# Substitutions in a minibinder against a putative cyanobacterial transcriptional regulator

The starting design is a 92-residue helical minibinder that lays its first two helices against a putative transcriptional regulator from Cyanophyceae. Every structure and binding outcome here comes from prediction, not measurement.

Target sequence: MEKFSEEIQRFIIHNVKTIDCLKILLFFKENSNEKWTIYNIGKKLYLHHTTVKEILKFLNKRGFLKIERQDKEHFYSYNPKNDDVDNMIEQLAQLDRYYPVSLINFIYSLSKNPIQSFADAFKLKSEEEE

Starting binder: SNVSVDELSLEKKARLTIKFSPYVDADDSPEGEEASDAIDDIKFIIIKYAQKGKLSSEEFRREFNEKFNEVADYMREKYGDELVQKLIKEVQ

Predicted complex (target, then binder):
């Protein structure tokens, strides 16, 4: 297990999920006084607009962003719902700065379908008996 | 006949959780979000105890079952016992 707290690990599991989501969330944290469109974020981070759109929808649902409509465009900005959430995102930024390999490895382990892999371990053992 | 979720092996509970996931994902309510978080917690519990070599431990079984029961309770409350029993039979 990574050496960062279970609290930050659960935050990552519930709210970050992928490397692309990590990149976008920390981009907002680092640019917290600015507003961005899907297009701007995609160009800045080299991400496809469909990926950006889905991640922004998710982050907004989790209470990390604010959406403002201006001139037929939707602008997204950093807006954590309370100081505790902001503090967790700051800790995440520190992990990315000082322990990026550990953070990346943890996030990748979530994408490997651990529930499916756990269940399949039992099936692999039983196949020898068929 | 009906099977209680408490009677399922951990393997069957894991497979049932996978069957539950699309129904949880379809629910945008706060209850659906809580159930989605509980499924994510099951992933975390598996990773944590696999890294410790303790997937056979009573602690793993207890933590896994706690979160699994949260999801199963949500499924019964949101979608009813009949669907849950159908999904149980699919993993048997």
């Amino acid at each position: 297990m990574e050496k960062f707290s279970e609290e930050i690990q659960r935050f990552i599991i519930h709210n970050v999920k992928t490397i692309d989501c990590l990149k976008i969330l920390l981009f907002f944290k680092e640019n917290s006084n600015e507003k961005w469109t899907i297009y701007n974020i995609g160009k800045k981070l080299y991400l496809h607009h469909t990926t950006v759109k889905e991640i922004l929808k998710f982050l907004n649902k989790r209470g990390f962003l604010k959406i403002e409509r201006q001139d037929k465009e939707h602008f997204y900005s950093y807006n954590p719902k309370n100081d505790d959430v902001d503090n967790m995102i700051e800790q995440l930024a520190q992990l990315d700065r000082y322990y990026p390999v550990s953070l990346i490895n943890f996030i990748y382990s979530l994408s490997k379908n651990p529930i499916q892999s756990f269940a399949d371990a039992f099936k692999l053992k039983s196949e020898e008996e068929e | 006949s009906n099977v209680s979720v408490d009677e399922l092996s951990l393997e069957k509970k894991a497979r049932l959780t996978i069957k539950f996931s699309p129904y949880v994902d379809a629910d945008d309510s706060p209850e659906g979000e809580e159930a989605s978080d509980a499924i994510d917690d099951i992933k975390f519990i598996i990773i944590k105890y696999a890294q410790k070599g303790k997937l056979s431990s009573e602690e793993f079984r207890r933590e896994f079952n706690e979160k699994f029961n949260e999801v199963a309770d949500y499924m019964r409350e949101k979608y009813g016992d009949e669907l849950v029993q159908k999904l149980i039979k699919e993993v048997q």

Binder helix 1, part of helix 2, and residues L55 and F60 gather around the target's P114 to F122 stretch. Helix 2 also runs past target E6, R10, I13, H14 and K17, making both packing and charged contacts. Each variant builds on the current lead, the best design up to that point.

## I to N at position 39, Q to L at position 51

In binder helix 2, I39 grazes target I115 and Q51 rests against target M1. Next to the starting design, this variant is predicted to bind worse. N39 still grazes I115, but L51 has no stable contact, and binder I46 loses target P114. Poorer packing may be responsible, though either substitution could cause it.

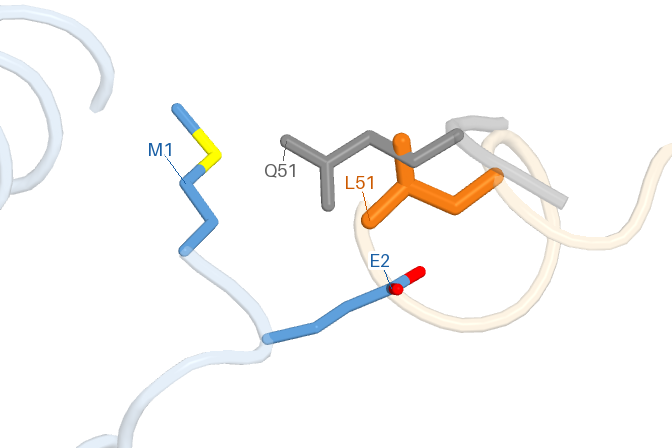
Q to L at position 51 near target M1 and E2, with the old side chain gray, the new one orange and target residues blue. Here and below, any dashes link polar atoms that lie close in one sampled model; the text follows the consensus of the predictions, so the two can differ.

## F to P at position 44, L to V at position 55

Binder F44 in helix 2 covers target E6, Q9, R10 and I13, while loop residue L55 touches target F118. With these substitutions, predicted binding is reduced. V55 keeps F118, but P44 reaches only I13, and binder K48 loses its salt bridge to target E6. Losing the broad ring is a likely cost, and proline may also strain the helix.

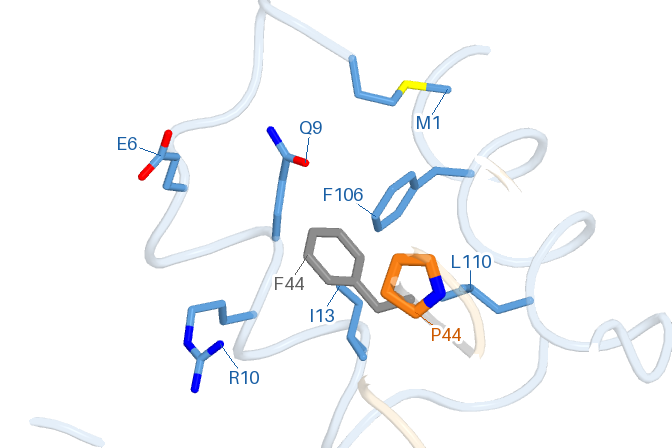
F to P at position 44, with target E6, Q9, R10 and I13.

## D to W at position 41, I to L at position 47

In binder helix 2, D41 forms a salt bridge with target R10 and a hydrogen bond with H14. Binder I47 packs against target S109, L110 and P114. This variant's modelled hold is much weaker. W41 lies against target R10 and I13 without the polar bonds, and L47 keeps only P114. Lost charge pairing and a poorer fit could both contribute.

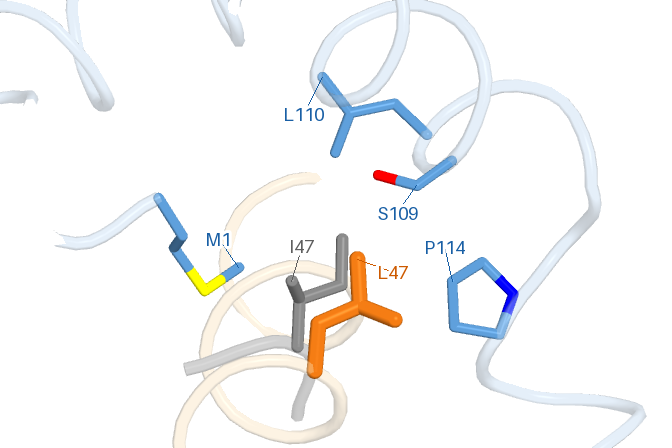
I to L at position 47, with target S109, L110 and P114.

## L to Y at position 10, I to R at position 42

Binder L10 in helix 1 contacts target F118, and I42 in helix 2 contacts target I115. Compared with the starting design, the variant is expected to bind far worse. Y10 reaches target F118 and F122, but R42 finds no lasting partner. The binder shifts, and its R15 loses the salt bridge to target D120. A charge beside nonpolar I115 is a plausible cause, as is the bulkier tyrosine.

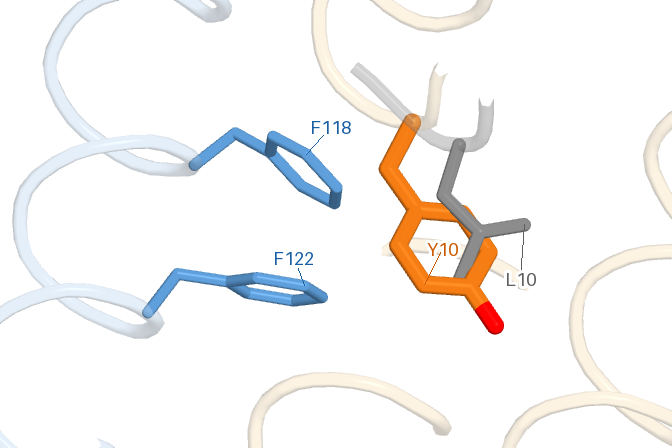
L to Y at position 10 near target F118 and F122, with the old binder laid onto the new pose.

## A to L at position 14, I to V at position 18

In binder helix 1, A14 touches target F118, and I18 touches target I115 and Q116. With this pair, predicted binding is enhanced. L14 spans target I115, F118 and A119, while V18 keeps the isoleucine's partners. Binder L10 also gains target F122, and binder T17 gains I115. Leucine probably fills space that alanine leaves open, although its effect isn't isolated. This variant becomes the current lead.

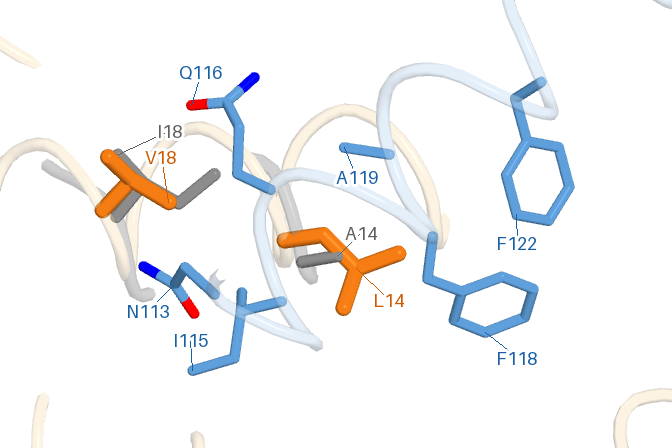
A to L at position 14 and I to V at position 18, with target I115, Q116, F118 and A119.

## D to R at position 25, D to E at position 28

Binder D25 in helix 1 has no stable target contact, and loop residue D28 forms a salt bridge with target K61. The variant's computed hold is much weaker. R25 sits near the like-charged target K17, and E28 trades the salt bridge for a backbone hydrogen bond with K61. Less favorable charge pairing may contribute, but that explanation is tentative.

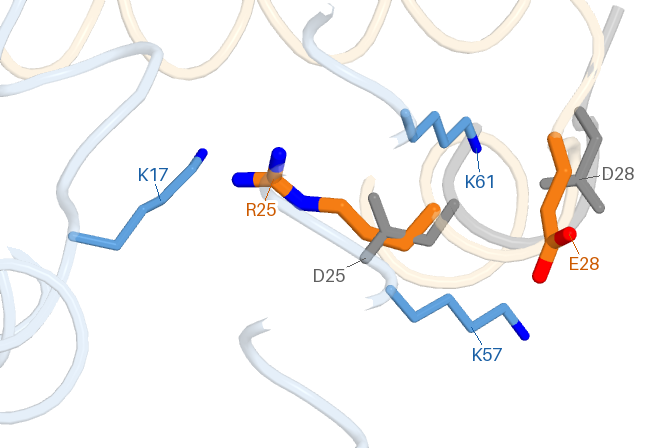
D to R at position 25 and D to E at position 28, with target K17, K57 and K61.

## F to H at position 44, I to L at position 46

In the current lead, binder F44 covers target E6, R10 and I13, and binder I46 meets target P114, I115 and F118. Next to that lead, the variant is predicted to bind far worse. H44 hydrogen-bonds to target Q9 but packs only against I13, and L46 loses P114. A new polar bond apparently cannot make up for reduced packing.

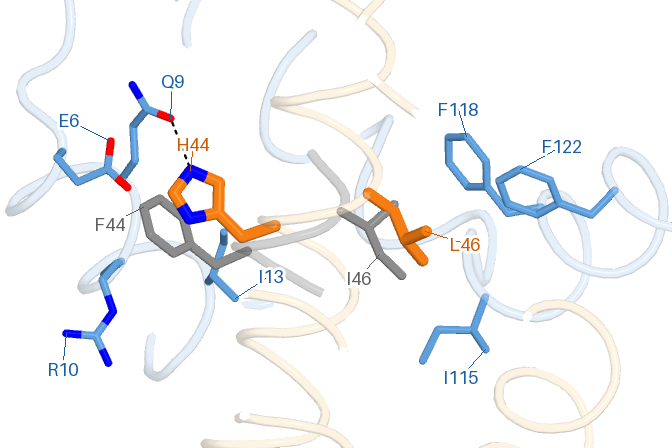
F to H at position 44 and I to L at position 46, with target Q9, I13, I115 and F118.

## V to E at position 18, E to K at position 77

Binder V18 lies against target I115 and Q116, while E77 in helix 3 has no steady partner on the target. With these substitutions, modelled binding is sharply reduced. E18 hydrogen-bonds to target N113 and keeps I115 but loses Q116, and K77 stays unengaged. Partly burying a carboxylate beside I115 probably costs more than the bond returns.

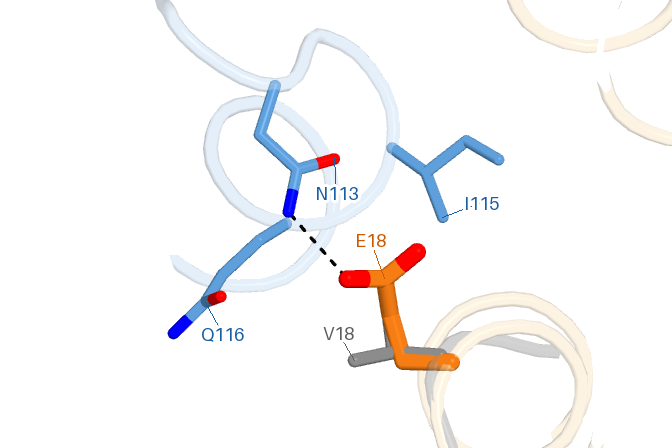
V to E at position 18, with target N113, I115 and Q116.

## S to E at position 21, S to G at position 56

Neither binder S21 in helix 1 nor loop residue S56 has a stable target contact. In this variant, the predicted hold is stronger. E21 hydrogen-bonds to target N113, and G56 just brushes target F118. From position 21, glutamate seems able to reach N113 without sacrificing the nonpolar packing at 18, though glycine may also help the loop. This is now the current lead.

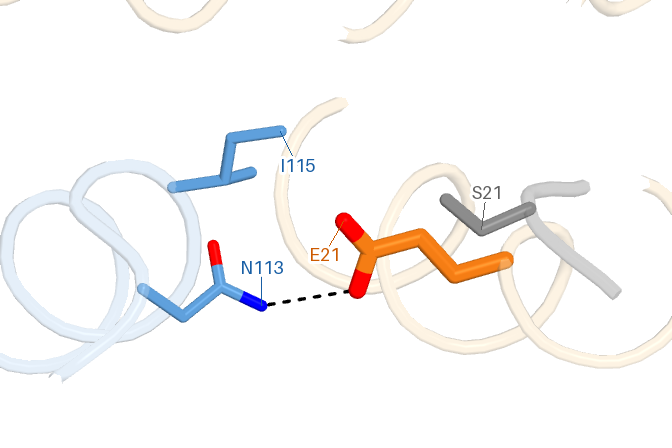
S to E at position 21, with target N113 and I115.

## D to E at position 28, V to I at position 91

Binder D28 now only grazes target K61, and V91 in helix 4 makes no lasting target contact. Next to the current lead, the variant is expected to bind about equally well. The longer E28 forms a salt bridge with target K57, and I91 stays unengaged. Water may screen such a peripheral charge pair too well for it to matter. Neither substitution is kept.

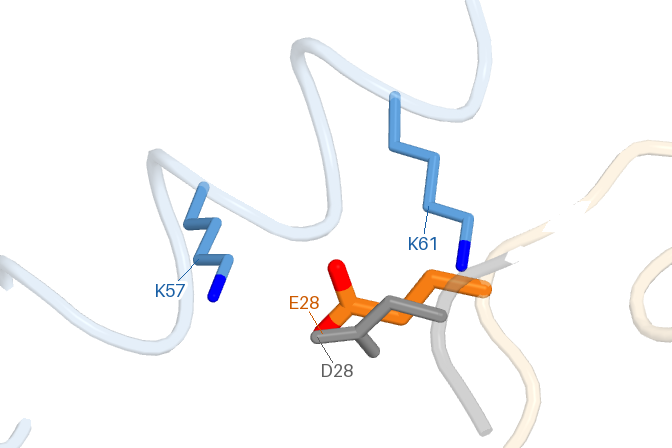
D to E at position 28, with target K57 and K61.

## D to R at position 25, D to E at position 28, on the current lead

Here binder D25 has no steady partner, and D28 only skims target K61. With the pair applied, predicted binding is roughly maintained, and the lead stays. R25 again approaches target K17, while E28 pairs with target K57. The contrast with the earlier large drop may arise because D28 no longer has a salt bridge to lose.

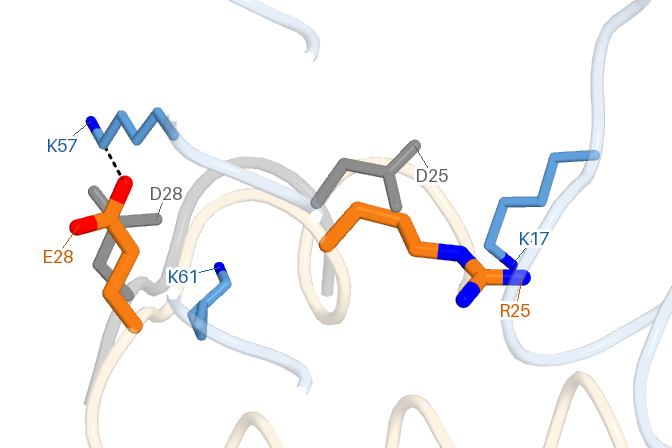
D to R at position 25 and D to E at position 28, with target K17, K57 and K61.

## V to I at position 3, T to V at position 17

Binder loop residue V3 has no stable target contact, and T17 in helix 1 touches target I115. The variant's modelled hold is essentially unchanged, so the lead stays. I3 remains unengaged and the similarly shaped V17 keeps I115, suggesting that threonine's hydroxyl is dispensable.

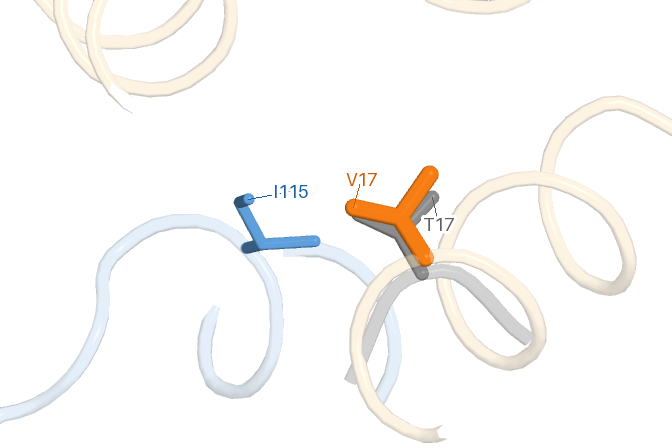
T to V at position 17, with target I115.

## D to E at position 28, L to K at position 83

Binder D28 grazes target K61, and L83 in helix 4 has no regular target partner. Against the current lead, the variant is predicted to bind about as well and isn't kept. E28 again pairs with target K57, to no evident benefit, and K83 gains no contact.

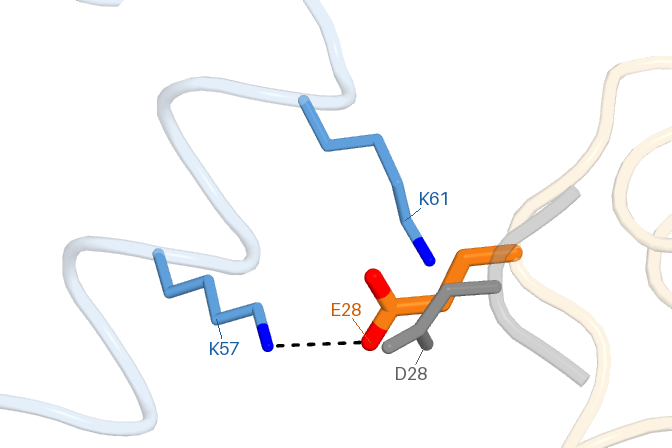
D to E at position 28, beside target K57 and K61.

## D to E at position 28, K to L at position 54

Both binder residues sit in loops, D28 skimming target K61 and K54 lacking a steady contact. With these substitutions, computed binding is about the same, leaving the lead in place. E28 reaches target K57, while L54 finds no target surface to bury itself against.

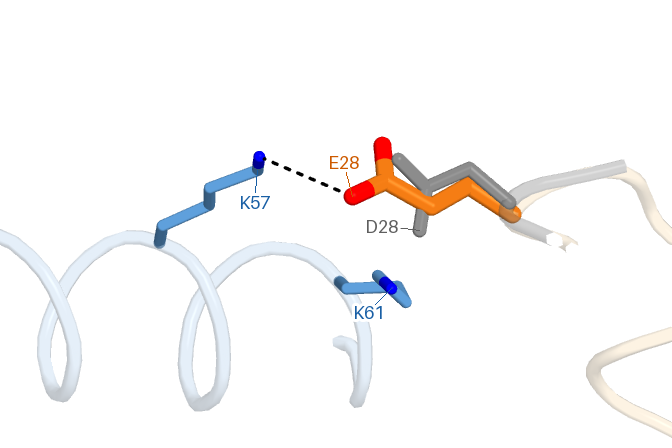
D to E at position 28, near target K57 and K61.

## D to E at position 40, F to K at position 44

Binder D40 in helix 2 packs against target H14 and pairs with K17, while binder F44 covers target E6, R10 and I13. This variant's predicted hold is far weaker. Its placement is too uncertain to assign contacts. Lysine might be repelled by R10 and lacks the ring's flat surface, but E40 may share the blame.

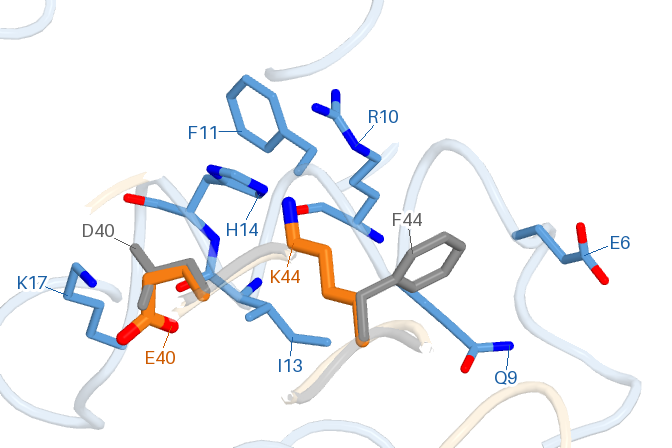
D to E at position 40 and F to K at position 44, laid onto the earlier pose, with target R10, I13, H14 and K17.

## D to S at position 6, D to E at position 28

Binder loop residue D6 has no lasting target contact, and D28 brushes target K61. Next to the current lead, the variant is modelled to bind about equally well and isn't carried forward. S6 stays unengaged, and the salt bridge from E28 to target K57 again seems to add little.

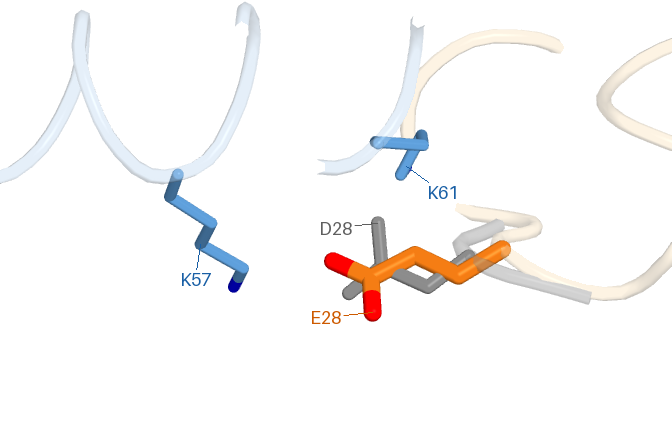
D to E at position 28, alongside target K57 and K61.

## L to Q at position 14, R to A at position 15

Binder L14 packs against target I115, F118 and A119. Binder R15 rests on target A119, hydrogen-bonds to its backbone and pairs with D120. With both replaced, predicted binding is greatly reduced. No reliable binding geometry emerges. Glutamine is polar and alanine cannot make arginine's bonds, so helix 1 probably loses both packing and polar anchoring.

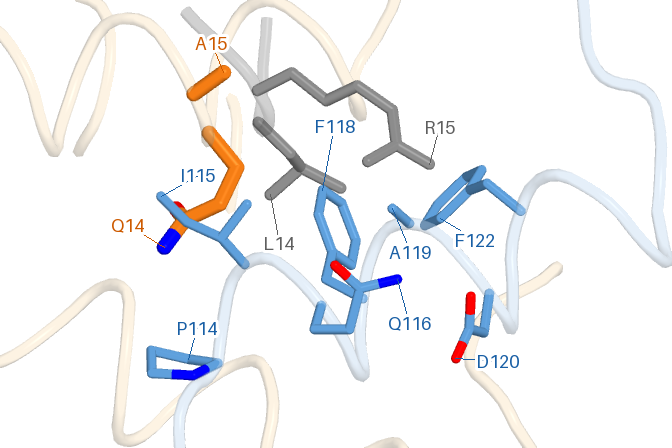
L to Q at position 14 and R to A at position 15, with target I115, F118, A119 and D120.

## D to R at position 25, D to E at position 81

Neither binder D25 nor D81 in helix 4 holds a steady target contact. The variant's expected hold is about unchanged, and the lead stays. E81 remains unengaged, and R25 again nears target K17, so that repulsion seems mild in this background.

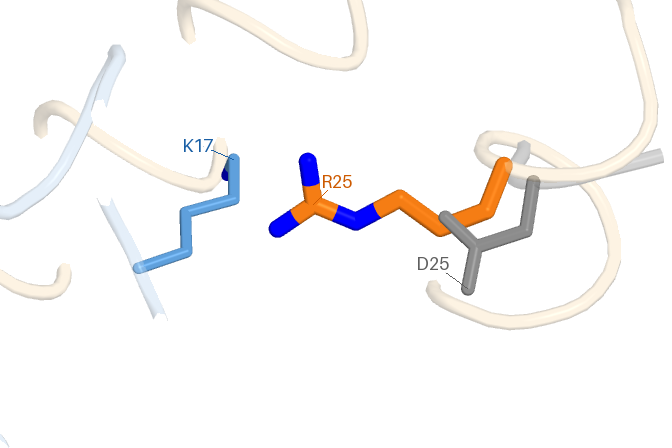
D to R at position 25, with target K17.

## The resulting design

The best design carries A to L at position 14, I to V at position 18, S to E at position 21 and S to G at position 56. It is predicted to bind far better than the start, with a confidently modelled interface.

Final binder: SNVSVDELSLEKKLRLTVKFEPYVDADDSPEGEEASDAIDDIKFIIIKYAQKGKLGSEEFRREFNEKFNEVADYMREKYGDELVQKLIKEVQ

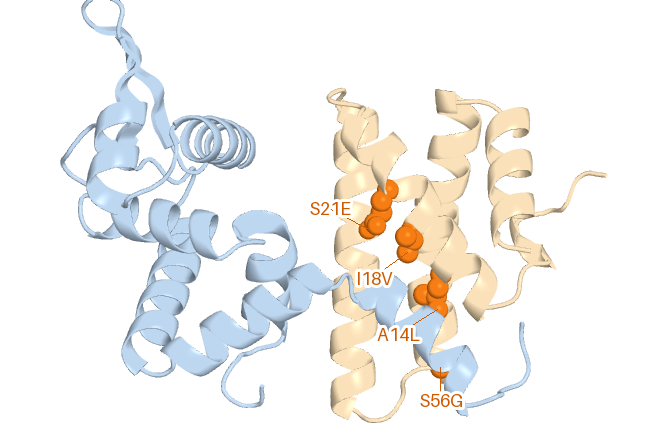
The final complex, with the target pale blue, the binder pale orange and the changed side chains as orange spheres.

## What this target wants from a binder

The predictions favor close nonpolar packing around target P114, I115, F118 and F122. Binder L10, L14, V18, I42, I46 and I47 supply much of it, supported by L55 and F60. They also favor phenylalanine at binder position 44, lying across target E6, R10 and I13.

Around that packing, the favored design pairs binder R15 with target D120 and binder E21 with target N113. Binder D37, D40 and D41 meet target R62, K17 and R10, respectively.

Avoid charges at binder positions 18 and 42, proline, histidine or lysine at 44, and removing the polar bonds at 15 and 41. Even isoleucine to leucine at 46 or 47 loses modelled contacts. These cautions come from paired substitutions, so individual blame is uncertain. Changes away from the interface, or an extra peripheral salt bridge to target K57, offer little predicted gain.